# Minibinder design against Brassica BnaC03g15900D

A single phenylalanine is the only aromatic residue at this site on the Brassica protein BnaC03g15900D. Around it lies a mostly helical surface of leucines, isoleucines and methionines, interspersed with polar side chains.

Target sequence: MADEATRTAFLEIQASMIDLTGKLKQVQTQMRNKEGDRKRAYLTLEELRPLPEDTNTYKSIGRTFLLEPKSVLEAEQEQKFKDSEATIASLQTSKENLEKKIAEVENSLKELLQQEPGIARQIMSMSM

Starting binder, 68 residues: SSEDELLIDVALVLILFLMGPIPPKKAARKIKKAIKKLSPENKKKVRKVFRKLAGDDEEAVEIAESED

Here is the predicted structure of the unmutated complex.
């Protein structure tokens, strides 16, 4: 039989896990988006690199194409690559911090289960 | 007893799966690992509970019930 303190602790753990896992999912989505940005910049650089410097290259701006020197377009793509890498590194740090917090909440749940072994036995009976 | 400690680890995984943060296949792998040293009777009980919770996800159930 769970008392009020035990029920309150369980509800707090549940609320924390929902919040933290939601934030983790958001960070993972942002990382995937920025990894795509980095890949596109890398592939564009690989397409540009073998071209002669006097090649007519164009930048897409909305529905329009503007002539832009190859060296300027390369510099822009190099900056986009670097910016994407910096953002991914920041997101990686945020992901690691969230994972640590999730592990702490999981440990709190484990401690609660150790203090109240009846909860584990109740879970095992759920197949009724 | 050591069996009771193993059952606490299993309960932890099952509760986390119920809360929703763990995908079914990942939960199945954690369950398979957690039940390795349980008695055959308790392995059956855990697998039955996981099957009920996993619903129609037969791949997750196959992972959890697989040998090694």
């Amino acid at each position: 039989m769970a008392d009020e303190a035990t029920r309150t602790a369980f509800l707090e753990i549940q609320a924390s896990m929902i919040d933290l896992t939601g934030k983790l999912k958001q960070v993972q989505t942002q990382m995937r988006n920025k990894e795509g940005d980095r890949k596109r910049a890398y592939l564009t650089l690989e397409e540009l690199r073998p071209l002669p410097e006097d090649t007519n290259t164009y930048k897409s701006i909305g529905r329009t194409f503007l002539l832009e020197p190859k060296s300027v377009l390369e510099a822009e793509q190099e900056q986009k690559f670097k910016d994407s890498e910096a953002t991914i590194a920041s997101l990686q740090t945020s992901k690691e911090n969230l994972e640590k917090k999730i592990a702490e909440v999981e440990n709190s749940l484990k401690e609660l289960l150790q203090q109240e072994p009846g909860i584990a036995r109740q879970i095992m009976s759920m197949s009724m | 007893s050591s069996e009771d400690e193993l059952l606490i680890d299993v309960a932890l995984v099952l509760i986390l799966f119920l809360m929703g943060p763990i995908p079914p296949k990942k939960a199945a792998r954690k369950i398979k690992k957690a039940i390795k040293k349980l008695s055959p009777e308790n392995k059956k009980k855990v697998r039955k509970v996981f099957r009920k919770l996993a619903g129609d996800d037969e791949e997750a159930v196959e992972i959890a019930e697989s040998e090694d």

All structures and outcomes here are computed predictions, and none is an experimental measurement. The binder meets the target through helices 1 and 3. Replacements are always in the binder, and each variant is made from and compared with the best design so far.

## 1. A11M and V49A

Binder A11, in helix 1, rests against target A120, while V49, in helix 3, touches target M124 and S127. With both replaced, the variant ranks far lower and has no reliable binding pose. Crowding at 11 or lost packing at 49 could be responsible.

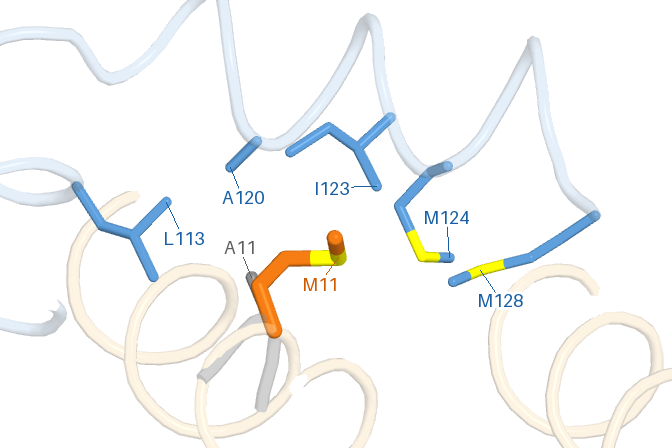
A11M near target L113, A120, I123, M124 and M128, with the old side chain gray, the new one orange and target residues blue. Dashes in these pictures mark polar contacts in a single prediction; only those that persist from model to model count as bonds in the text.

## 2. M19V

Binder M19, in helix 1, reaches target F10, I13, Q14 and L109. Valine comes out behind in the prediction. It retains only Q14, with which it also makes a backbone hydrogen bond, and seems too short to cover the hydrophobic patch.

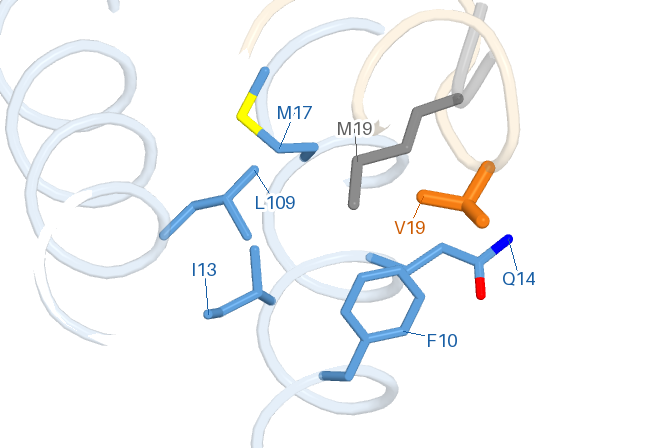
M19V with target F10, I13, Q14, M17 and L109.

## 3. K45F and V49P

Both positions are in helix 3, where K45 grazes target M124 and V49 meets M124 and S127. The pair ranks lower. F45 finds target M128, but P49 keeps only S127. Proline lacks the amide hydrogen that a helix uses, so it may also disturb helix 3.

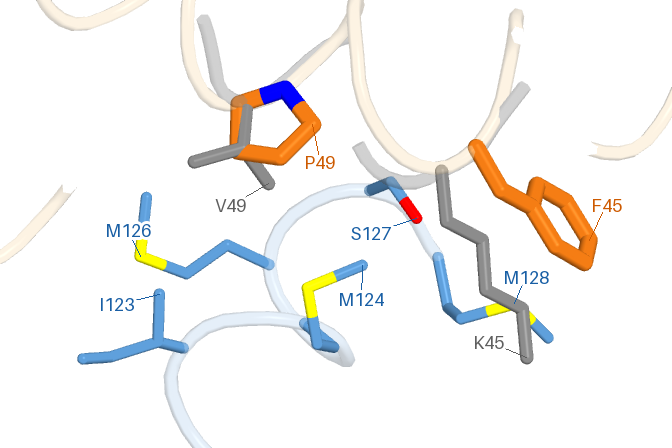
V49P and K45F beside target I123, M124, M126, S127 and M128.

## 4. L12N

Binder L12, in helix 1, lies against target L109, K110 and L113. Asparagine puts the design far behind, with no dependable pose. Its short polar side chain probably gives up the leucine's packing without reaching a hydrogen-bond partner.

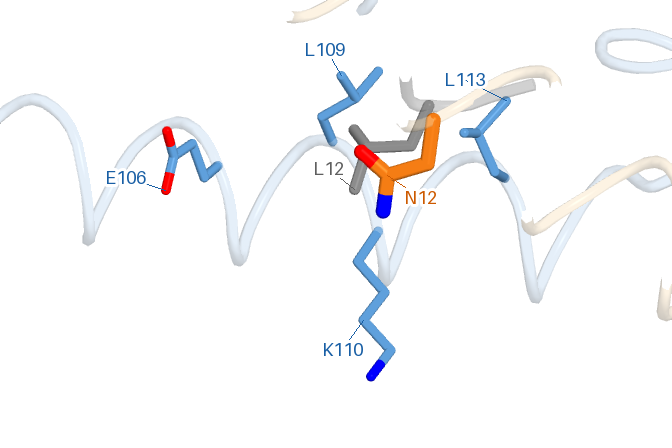
L12N among target E106, L109, K110 and L113.

## 5. A11W and L18F

A11 sits against target A120, while L18, also in helix 1, has no lasting contact with the target. This variant ranks lower. W11 touches target A120, R121 and M124, and F18 reaches M124, S127 and M128. However, binder L7 and V46 lose M124 and L14 loses I123, suggesting that the rings displace existing packing.

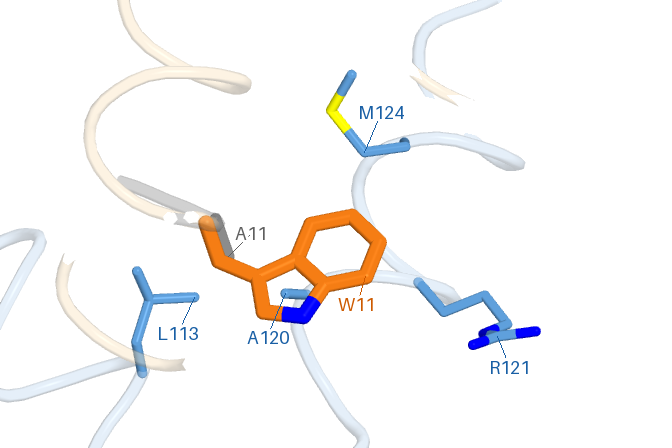
A11W with target L113, A120, R121 and M124.

## 6. A11M and L14F

These helix 1 residues contact target A120 and I123, respectively. Enlarging both leaves the design behind in the prediction. M11 moves to I123, F14 makes no consistent contact, and binder I15 loses I123. The added bulk seems to change how the helix sits.

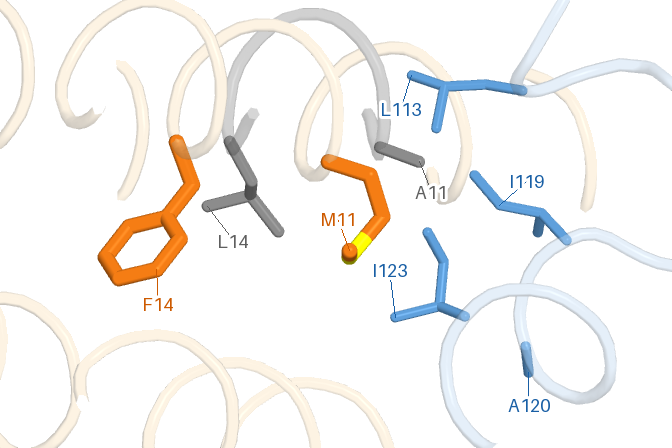
A11M and L14F near target L113, I119, A120 and I123.

## 7. L16F

Binder L16, in helix 1, fits among target M17, E106 and L109. Phenylalanine ranks far lower, and the model cannot place the binder with confidence. A rigid ring may be too large for this space.

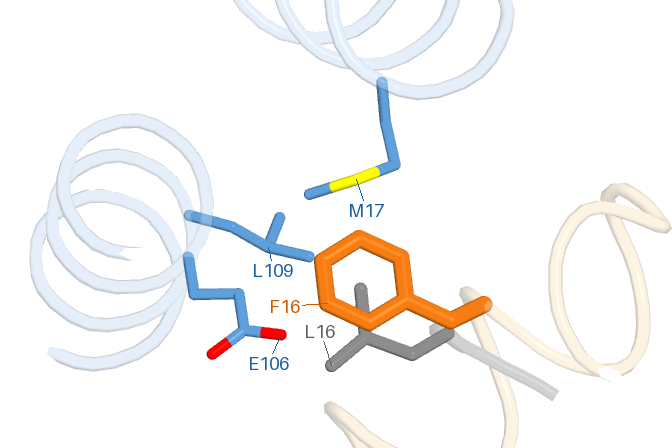
L16F beside target M17, E106 and L109.

## 8. L12Q and K45T

L12 contacts target L109, K110 and L113, while K45 only brushes M124. The variant comes out ahead in the prediction, and both replacements are carried forward.

Q12 keeps L109 and forms a hydrogen bond to the backbone of target E106. Glutamine is one methylene longer than asparagine, which may let it both pack and reach that partner. T45 skims M124 and S127, and binder V10 gains M124. Neither replacement is tested alone, so the credit cannot be divided.

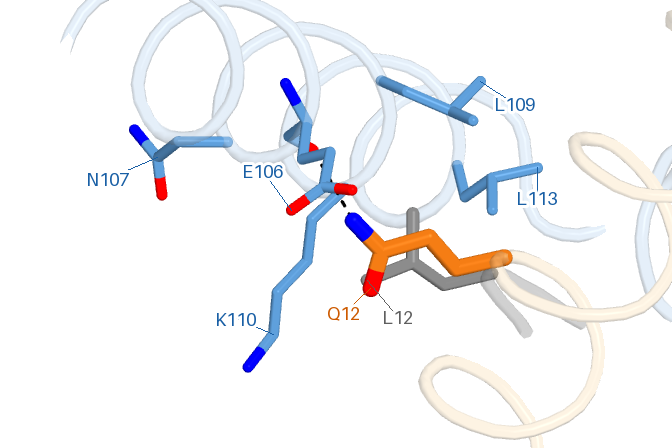
L12Q with target E106, N107, L109, K110 and L113.

## 9. L14V

Binder L14 leans on target I123. Shortening it drops the design far behind and leaves the pose uncertain. Valine probably cannot reach as far, and its branching next to the backbone is less suited to a helix.

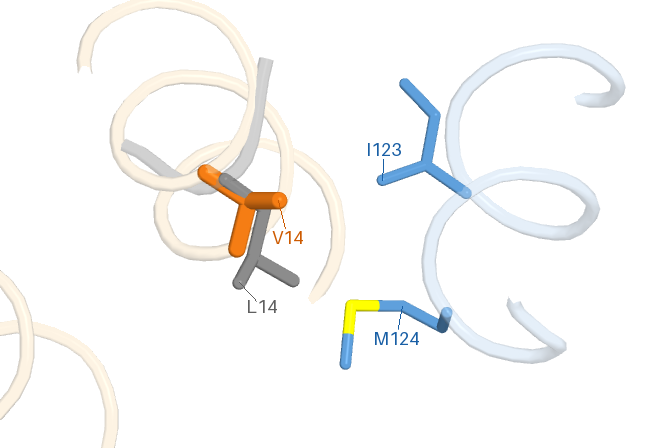
L14V near target I123 and M124.

## 10. M19W and D56G

In the best design so far, M19 touches target I13 and Q14, while D56 sits in a loop with no regular target contact. The variant ranks higher, and both replacements stay.

W19 spreads across target F10, I13, Q14, M17 and L109, and binder P21 gains M17. G56 still has no regular contact. The broad indole ring covering a largely hydrophobic patch is the likelier explanation, though an effect of glycine on the loop cannot be excluded.

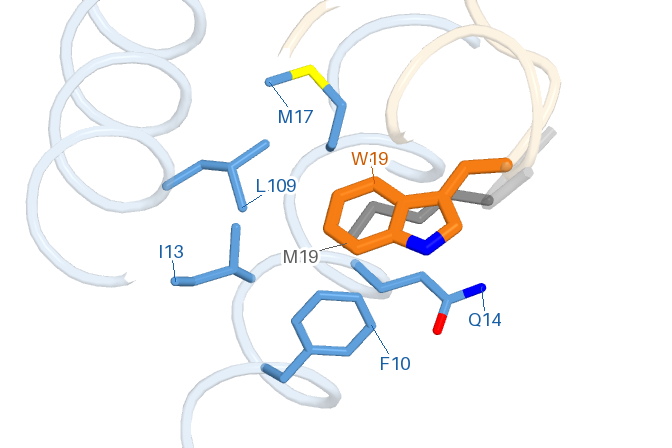
M19W against target F10, I13, Q14, M17 and L109.

## 11. W19H and K48Y

W19 covers the patch around target F10, and K48, in helix 3, touches target S127. Replacing both ranks far lower, with no trustworthy pose. Histidine is smaller and more polar than tryptophan and may cover the patch poorly, although the tyrosine could also contribute.

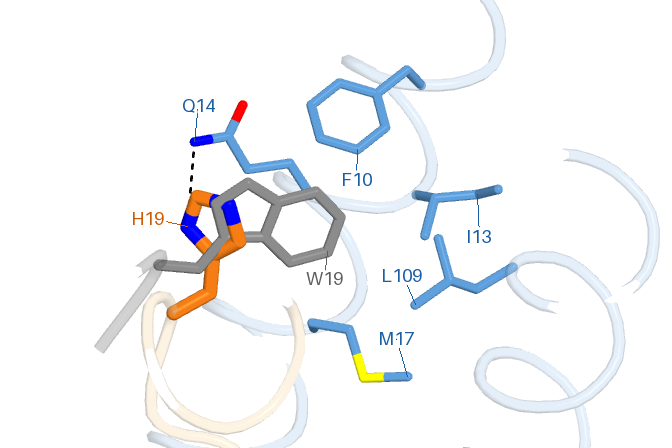
W19H with target F10, I13, Q14, M17 and L109.

## 12. A11L and K52F

A11 faces target A120, and K52, in helix 3, hydrogen-bonds to the backbone of target M126 and M128. The prediction places this variant far behind. L11 touches L113, A120 and I123, but binder L14 loses I123 and M124, and V10 loses M124. F52 has no side-chain donor and only grazes M128. Both crowding and lost hydrogen bonds are plausible causes.

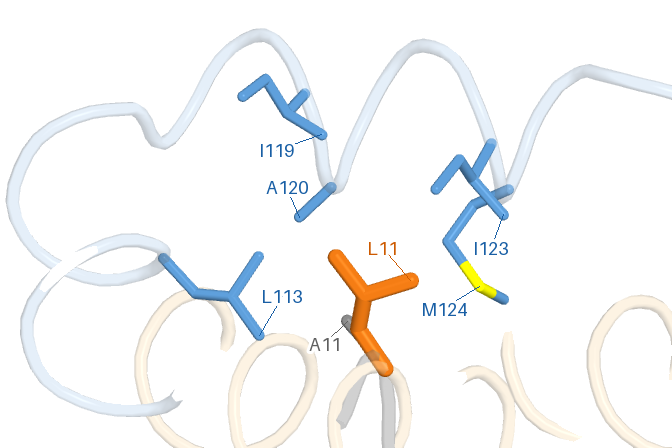
A11L among target L113, I119, A120, I123 and M124.

## 13. D9R and V49Q

Binder D9, in helix 1, forms a salt bridge with target K110, while V49 contacts target M124, M126 and S127. The variant ranks lower. R9 loses the bridge, as expected of a positive charge near lysine. Q49 hydrogen-bonds to the backbone of I123 and M126, but binder K52 loses its own bond to M126. The new bonds apparently do not offset the losses.

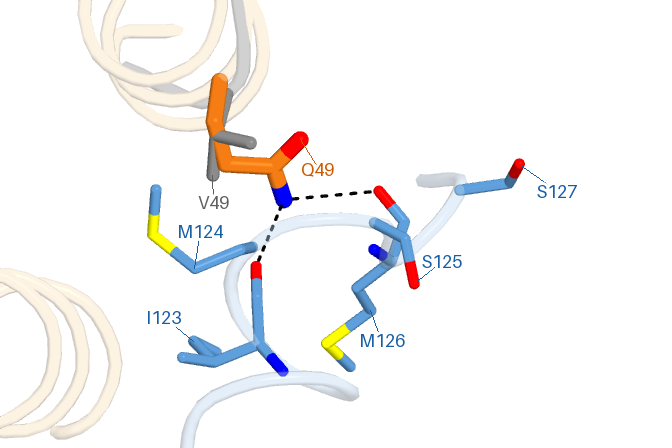
V49Q beside target I123, M124, S125, M126 and S127.

## 14. D9M and K52A

D9 pairs with target K110, and K52 bonds to the backbone at the target's C-terminus. This pair comes out far behind and yields no convincing pose. Neither new side chain can make those polar interactions, so the binder probably loses an anchor on each contacting helix.

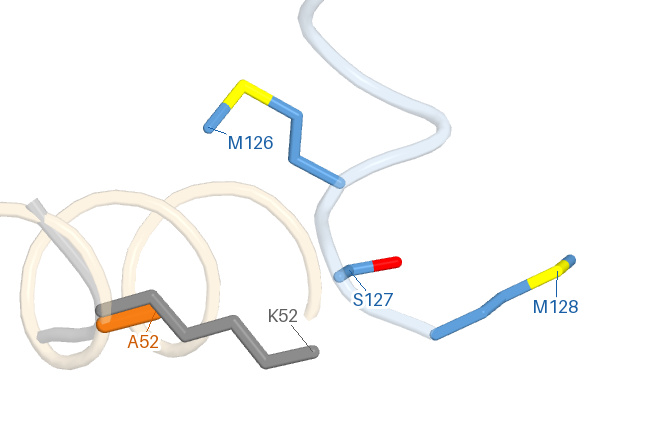
K52A laid onto the earlier design's pose, with target M126, S127 and M128.

## 15. L16V and W19T

L16 touches target M17 and L109, both of which W19 also contacts as it covers the F10 patch. With both shortened, the design ranks far lower and its placement is unreliable. Two small branched side chains likely leave this end of the interface underfilled.

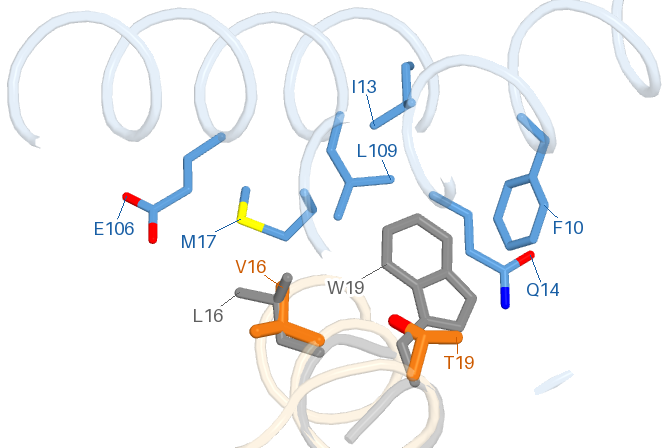
W19T and L16V laid onto the earlier design's pose, with target F10, I13, Q14, M17, E106 and L109.

## 16. Q12F and V49W

Q12 bonds to the backbone of target E106 and touches L109, while V49 meets M124, M126 and S127. The two aromatics come out behind in the prediction.

F12 contacts E106, L109, K110 and L113 but cannot keep the hydrogen bond. W49 bonds to the M124 backbone and touches M126, S127 and M128. Meanwhile, binder L14 loses I123 and M124, and L16 loses L109. Bulk again seems to add contacts at the expense of existing ones.

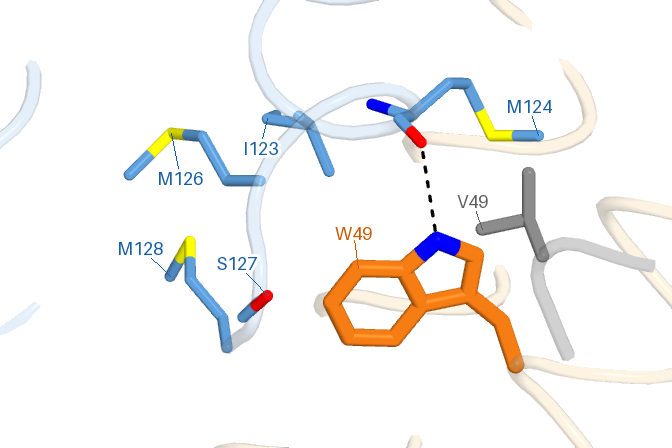
V49W with target I123, M124, M126, S127 and M128.

## 17. L16V

L16, which rests on target M17 and L109, is now replaced alone. The variant ranks far lower. V16 makes only glancing contact with M17, E106 and L109, and binder V10 and L14 lose M124. Together with L16F, this suggests that the position needs leucine's size and shape as well as its hydrophobicity.

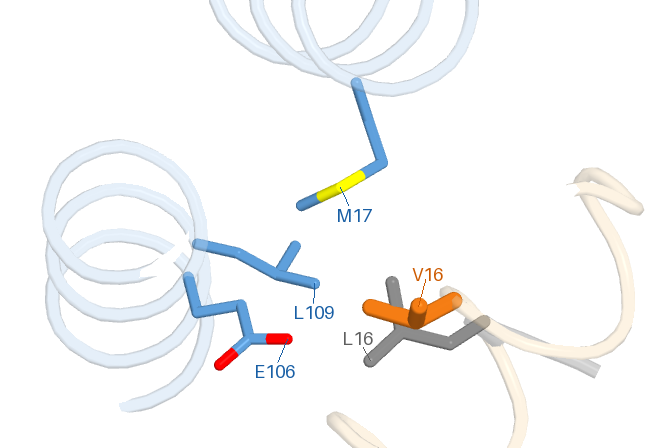
L16V near target M17, E106 and L109.

## 18. P21A

Binder P21, in the loop after helix 1, touches target M17 and T21. Alanine ranks higher and is kept. It retains only M17, so the contacts do not explain the gain. A less constrained loop is one possibility.

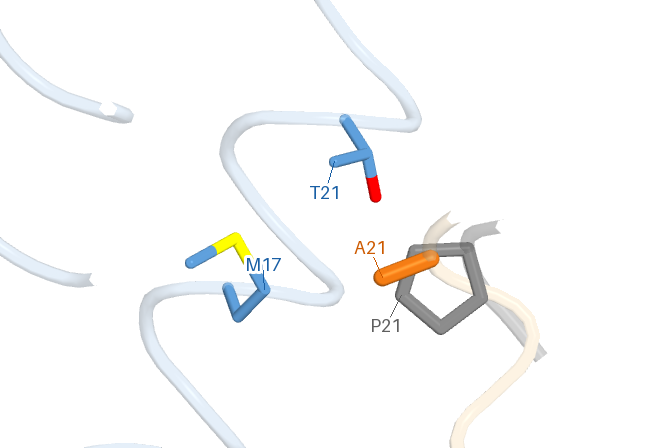
P21A beside target M17 and T21.

## 19. I15F and L53F

Binder I15, in helix 1, nestles among target F10, L109, L113 and I123, while L53, in helix 3, touches target M126. The variant falls far behind in the prediction.

F15 trades L113 and I123 for I13, Q14 and M17, which W19 already covers in the best design so far. F53 has no stable contact, the D9 salt bridge to target K110 disappears, and binder Q12 loses L109. The rings may force the binder to shift.

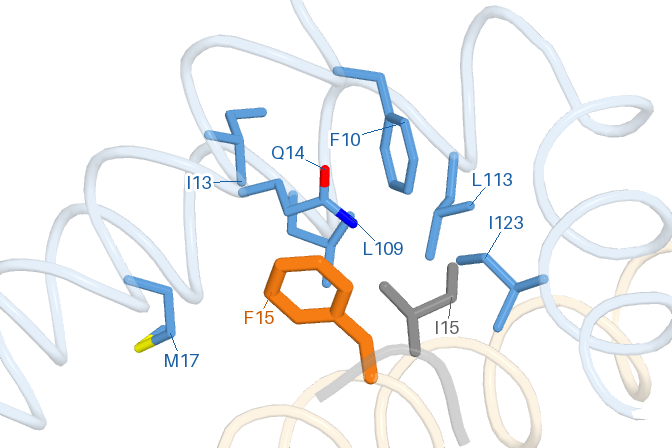
I15F among target F10, I13, Q14, M17, L109, L113 and I123.

## The resulting design

The best design overall is variant 18, carrying L12Q, M19W, P21A, K45T and D56G. It ranks far higher than the start, and its predicted interface is confident.

Final sequence: SSEDELLIDVAQVLILFLWGAIPPKKAARKIKKAIKKLSPENKKTVRKVFRKLAGGDEEAVEIAESED

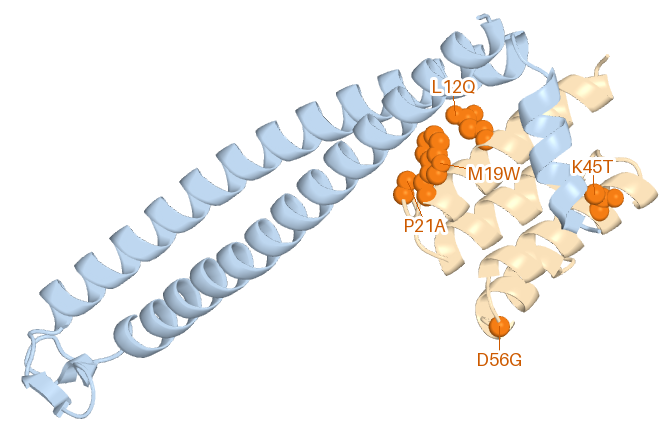
The final complex, with the target pale blue, the binder pale orange and side chains that differ from the start as orange spheres.

## What this target wants from a binder

The predictions favor a closely fitted hydrophobic face on binder helix 1. Position 19 suits a broad aromatic, with tryptophan covering target F10, I13, Q14, M17 and L109. Leucine is favored at 14, against target I123 and M124, and at 16, against M17 and L109. Alanine is preferred to proline at loop position 21.

Evidence from paired replacements is less certain. It favors a small residue at 11 opposite target A120, isoleucine at 15, and valine at 49 against target M124, M126 and S127. It also supports polar anchors around this core: binder D9 for target K110, Q12 for the E106 backbone, and K52 for the C-terminal backbone.

The changes to avoid, according to the predictions, are shorter side chains at 14, 16 or 19, asparagine at 12, extra bulk at 11, 14, 15 or 16, and removal of the polar anchors. Several bulkier variants gain contacts yet rank lower, so a new contact should be weighed against what its neighbors lose.